The target is a putative acyl-CoA N-acyltransferase from Vibrio.

Target sequence: MQKLTVIECKKDSPFVEPLEALFQQSWADFTFLNSGAFSSDLPPVFAALIGEKLAGGLSFTRHQAPNSERDAIWVNALSVLPEYRGRGIASHLLKYAVESITAHHLPFLYAYTNVPELYLSLGWFKMDIECEPEHCVMCLPLS

Starting minibinder sequence: MKTKEERLYEQAKKFFANFGISLEEIFEKNGGNPKKALEAIIKKFGGFKAPIFRLFLRQLRKELQ

All structures and outcomes described here are computed predictions, and none has been tested by experiment.

Q: Does predicted binding to the target go down after the change L55M, in the binder's fourth helix?

A: No, it stays about level. L55 rests against the target's W74, Y112 and V137, and methionine keeps the aromatic contacts while losing V137. Another hydrophobic side chain of similar size seems to serve as well, but with no clear gain the parent sequence keeps leucine.

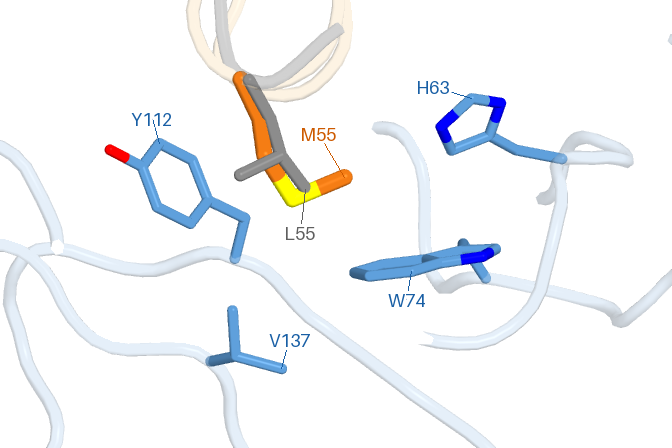
L55M is shown with the old side chain in gray, the new one in orange, and target residues H63, W74, Y112 and V137 in blue. Dashes in these pictures mark polar contacts in a single prediction; a bond that most other predictions lack is treated as absent in the text.

Q: Would a design with K62D, near the end of that helix, be expected to outcompete the parent sequence for the target?

A: Plausibly not; they look evenly matched. K62 forms a salt bridge with the target's E130, whereas aspartate finds no lasting partner. That the charge can be reversed so cheaply suggests this bridge contributes little. K62 stays.

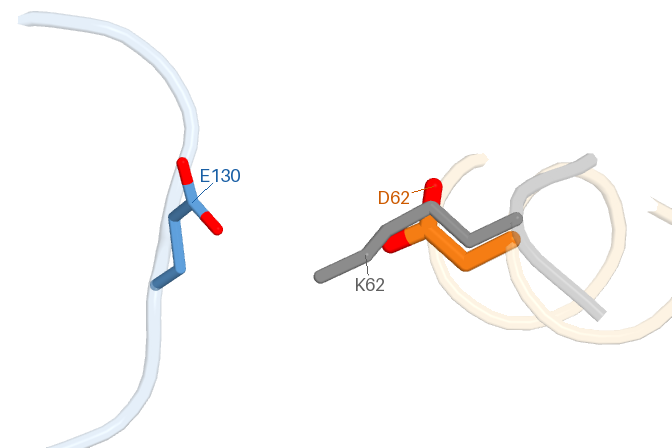
K62D is shown beside the target's E130.

Q: For predicted binding, is I52P, early in the binder's fourth helix, an upgrade or a downgrade?

A: A downgrade. I52 nestles against the target's T61, H63 and W74, while the proline design cannot be placed reliably on the target. Proline has less reach and constrains the backbone, and either could disturb this packing. The change is dropped.

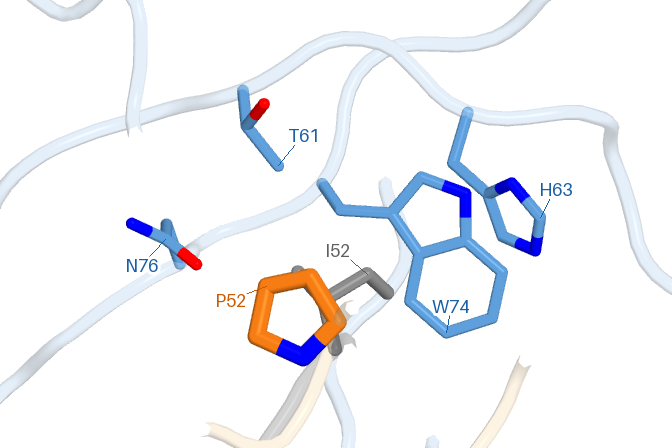
I52P is overlaid on the parent's pose, with target residues T61, H63, W74 and N76.

Q: Does modelled binding fall if the same binder position takes the change I52Q?

A: Yes, it falls. Isoleucine's fit against the target's T61, H63 and W74 gives way to an uncertain binding arrangement. A flexible, polar amide is probably a poor substitute for a branched hydrocarbon beside these rings, and the parent sequence retains I52.

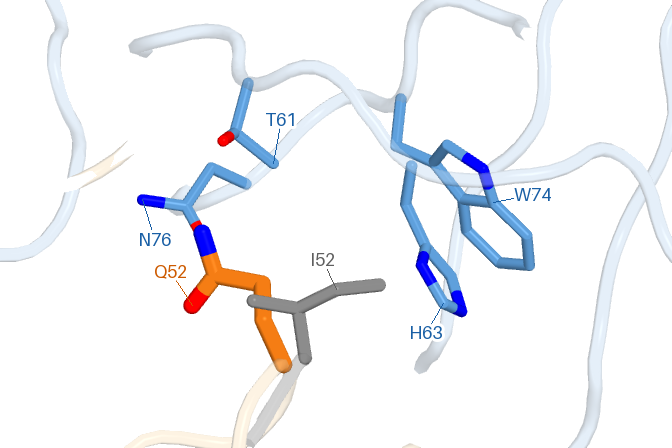
I52Q is overlaid on the parent's pose, among the target's T61, H63, W74 and N76.

Q: Would R54K, also in the binder's fourth helix, be predicted to outcompete the parent sequence?

A: No, plausibly it would lose. R54 lies against the target's E132 and forms a salt bridge with it; the lysine design has no dependable placement. Positive charge alone is apparently insufficient, perhaps because arginine's longer reach and broad guanidinium group suit this glutamate better. R54 remains.

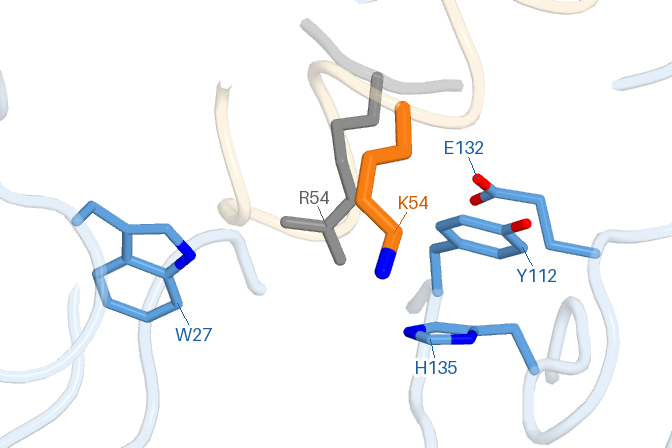
R54K is shown with target residues W27, Y112, E132 and H135.

Q: Is F48I, in the loop before the binder's fourth helix, an upgrade or a downgrade for computed binding?

A: Neither; it is a sideways move. Phenylalanine and isoleucine both lean on the target's D29, so this contact does not appear to need an aromatic ring. The parent sequence keeps F48.

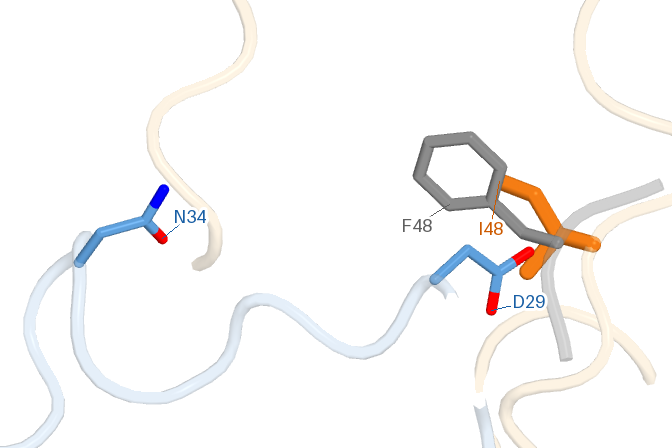
F48I is shown near the target's D29 and N34.

Q: After I52W in the binder's fourth helix, is binding expected to weaken?

A: Yes, it is expected to weaken. Isoleucine fits against the target's T61, H63 and W74, but with tryptophan it is unclear how the binder sits. The large indole may be too bulky, which would mean that shape matters here as well as hydrophobicity. I52 stays.

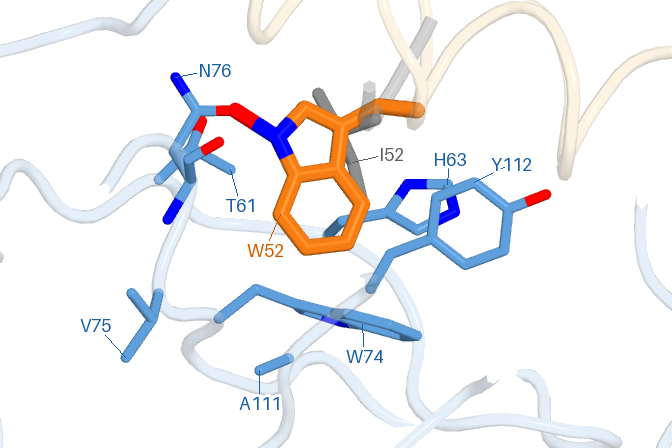
I52W is shown among target residues including T61, H63, W74, N76 and Y112.

Q: Would a design carrying N18L, in the binder's first helix, beat the parent sequence for the target?

A: No, it is predicted to lose. N18 makes a hydrogen bond to the backbone of the target's R62, and the leucine design yields no trustworthy arrangement. Leucine is similar in size, but its side chain cannot form hydrogen bonds, a likely reason for the loss. N18 is retained.

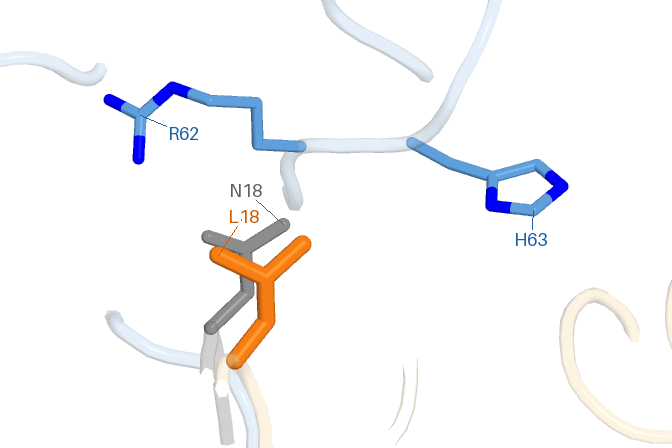
N18L is shown beside the target's R62 and H63.

Q: For predicted binding, is A50Q, in the loop before the binder's fourth helix, an upgrade or a downgrade?

A: A large upgrade. A50 offers only a hydrogen bond from its backbone to the target's D29. Glutamine hydrogen-bonds to the target's D29, N34 and N76 and lies against F30. The binder's I52 also gains packing and a backbone hydrogen bond with the target's N76, although binder residue R54 stops packing against target residue E132.

The long amide, able to both donate and accept hydrogen bonds, seems to reach polar groups that alanine leaves unused. A50Q becomes part of the parent sequence.

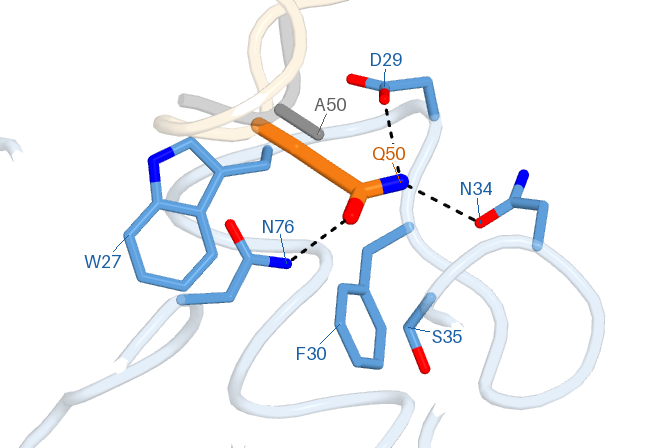
A50Q is shown with target residues W27, D29, F30, N34, S35 and N76.

Q: Does computed binding drop when L55Q is made in the fourth helix of this parent sequence?

A: Yes, it drops sharply. In this parent, L55 sits against the target's W74 and Y112, whereas the glutamine design has no well-defined position on the target. Since methionine is tolerated in the starting sequence, polarity beside these aromatic rings is a likelier problem than length. L55 stays.

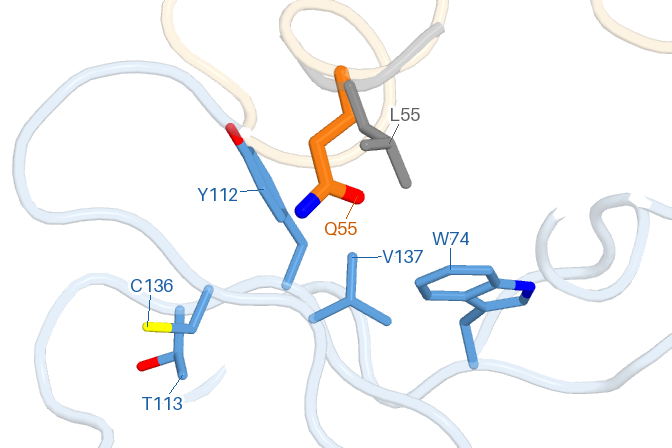
L55Q is overlaid on the parent's pose, with the target's W74, Y112, T113, C136 and V137.

Q: Would N18Q, in the binder's first helix, be expected to outcompete the parent sequence?

A: No, plausibly it would lose. Glutamine preserves the hydrogen bond to the backbone of the target's R62, adds one to T61, and makes a backbone-to-backbone bond with the target's G36. These contacts do not explain the poorer result. The parent sequence keeps N18.

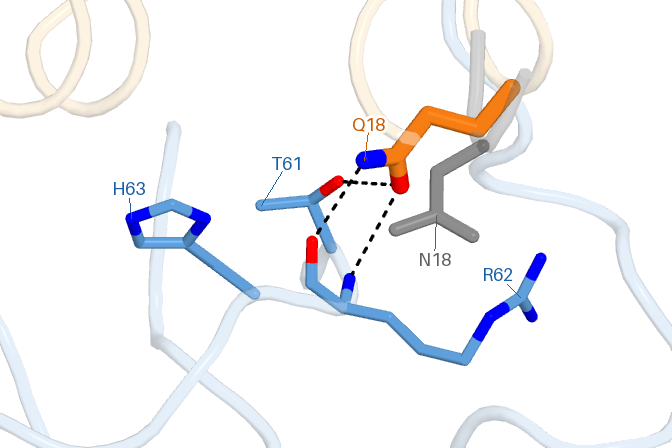
N18Q is shown with target residues T61, R62 and H63.

Q: Is L55E, in the binder's fourth helix, an upgrade or a downgrade for modelled binding?

A: A severe downgrade. Leucine's packing against the target's W74 and Y112 is replaced by a complex too uncertain to interpret. Burying a carboxylate against these rings is probably costly, consistent with the result for glutamine. The change is discarded.

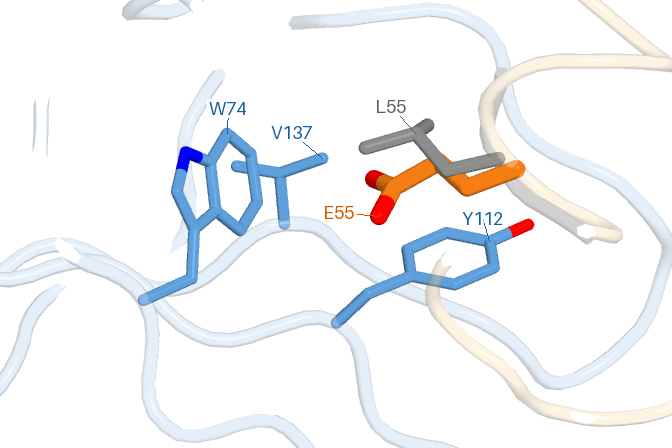
L55E is overlaid on the parent's pose, beside the target's W74, Y112 and V137.

Q: Does predicted binding go down after R58F, further along the same binder helix?

A: No, it goes up instead. R58 forms a salt bridge with the target's E130 and touches C131 and E132. Phenylalanine gives up the bridge and lies along E130, C131 and E132. Meanwhile, the binder's R54 gains packing with the target's Y112 and E132 and a hydrogen bond to H135, while the binder's F56 loses contact with the target's H63.

Although this target loop is acidic, its backbone and side-chain carbons offer a surface for a nonpolar group, and the change may also help R54 settle. R58F joins A50Q in the parent sequence.

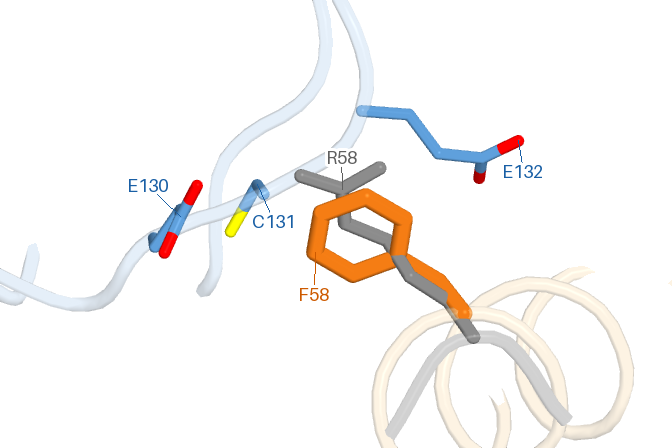
R58F is shown with the target's E130, C131 and E132.

Q: Would a design with F15L, in the binder's first helix, be predicted to outcompete the parent sequence?

A: Yes, plausibly it would. Both side chains rest on the target's H63. With leucine, the binder's Q11 gains packing and a hydrogen bond with the target's Q64, and the binder's N18 bonds backbone to backbone with the target's G36. In exchange, binder residue K14 loses its salt bridge to the target's D71, and binder residue F19 loses touch with the target's N34 and S35.

The smaller side chain may let the helix seat itself more favorably. F15L is carried forward.

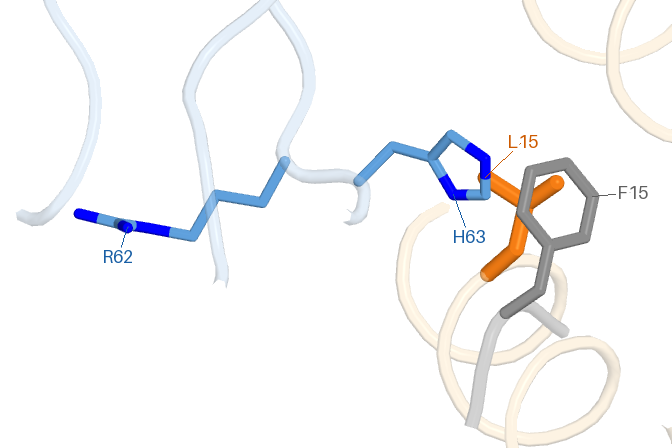
F15L is shown beside target residues R62 and H63.

Q: For computed binding, is the binder loop change Q50W an upgrade or a downgrade?

A: A large downgrade. In the current parent sequence, Q50 touches the target's W27 and hydrogen-bonds to D29 and N76. Tryptophan presses against W27, F30 and N76 without those bonds. The target's N76 gains contact with the binder's F19 but loses its packing with P51 and its bond to the I52 backbone, and the binder's K49 switches its backbone bond from the target's D29 to W27. Extra bulk apparently cannot replace the polar network, and Q50 stays.

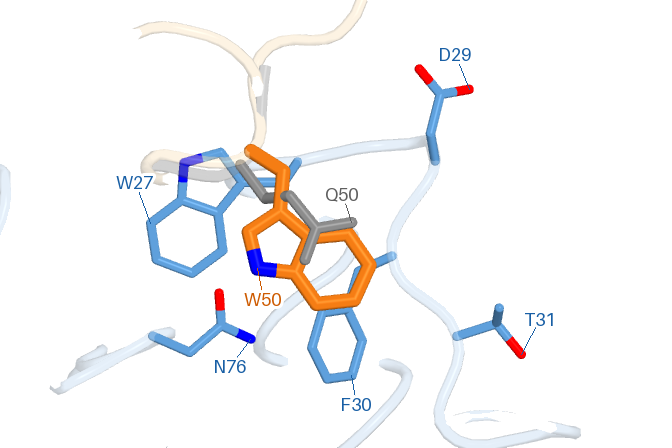
Q50W is shown among the target's W27, D29, F30, T31 and N76.

Q: Does modelled binding decline with Q50R at the same binder position?

A: Yes, it declines steeply. Arginine forms a salt bridge with the target's D29 and lies against D29 and F30, but lacks glutamine's hydrogen bond to N76. The binder's P51 and I52 also lose their contacts with that target residue. As with tryptophan, the disrupted bonding around N76 is a likely cause. Q50 is kept.

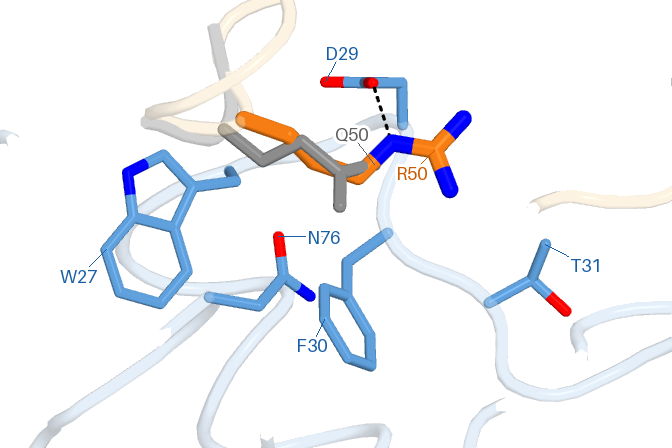
Q50R is shown with target residues W27, D29, F30, T31 and N76.

Q: Would N33D, in another binder loop, be expected to outcompete the parent sequence?

A: Plausibly not; the two look about equal. Neither asparagine nor aspartate makes a persistent contact with the target, so the added charge probably has little to act on. N33 remains.

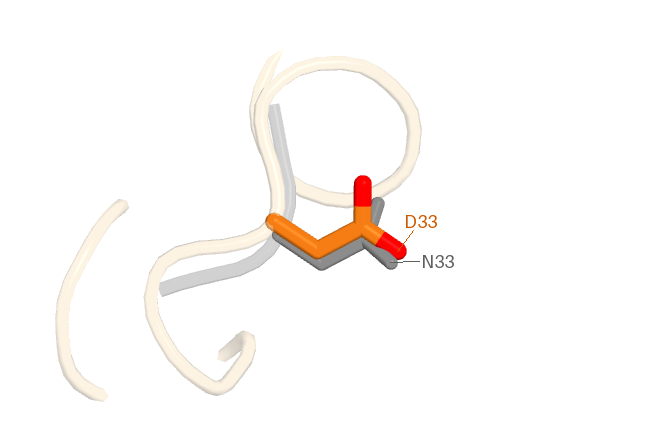
N33D is shown with no target residue near enough to draw.

Q: Is F58M, in the binder's fourth helix, an upgrade or a downgrade for predicted binding?

A: Neither; it is a sideways move. Methionine keeps phenylalanine's packing against the target's C131 and E132 but loses E130. Nonpolar contact with this loop appears to matter more than the ring itself. The parent sequence retains F58.

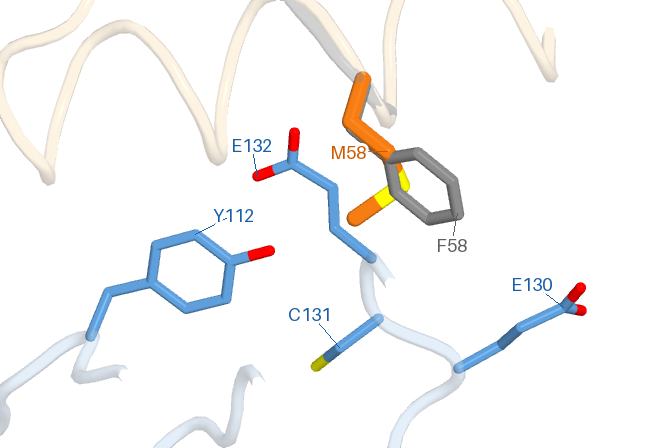
F58M is shown beside the target's Y112, E130, C131 and E132.

The best design overall combines F15L, A50Q and R58F, and is predicted to bind far better than the start, with a confidently modelled interface.

Its sequence is: MKTKEERLYEQAKKLFANFGISLEEIFEKNGGNPKKALEAIIKKFGGFKQPIFRLFLFQLRKELQ

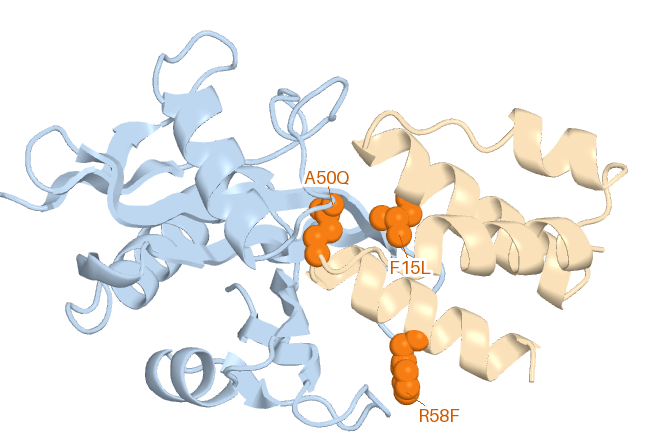
The whole final complex is shown with the target in pale blue, the binder in pale orange, and the side chains that differ from the start as orange spheres.

The predictions favor a binder anchored by its fourth helix and the loop leading into it. At binder position 50 they favor glutamine, which hydrogen-bonds to the target's D29 and N76. They favor isoleucine at 52 against the target's T61, H63 and W74, and leucine or methionine at 55 against the target's W74 and Y112. Facing the target's loop from E130 to E132, they favor arginine at binder position 54 and a nonpolar phenylalanine or methionine at 58.

In the binder's first helix, the predictions prefer leucine to phenylalanine at 15, beside the target's H63, and asparagine at 18, bonded to the backbone of the target's R62. Binder positions 33, 48 and 62 tolerate the changes tried.

The changes most damaging to predicted binding are polar or charged side chains at 55 and tryptophan or arginine in place of Q50. The predictions also argue against proline, glutamine or tryptophan at 52 and leucine at 18, and even against the conservative-looking R54K and N18Q.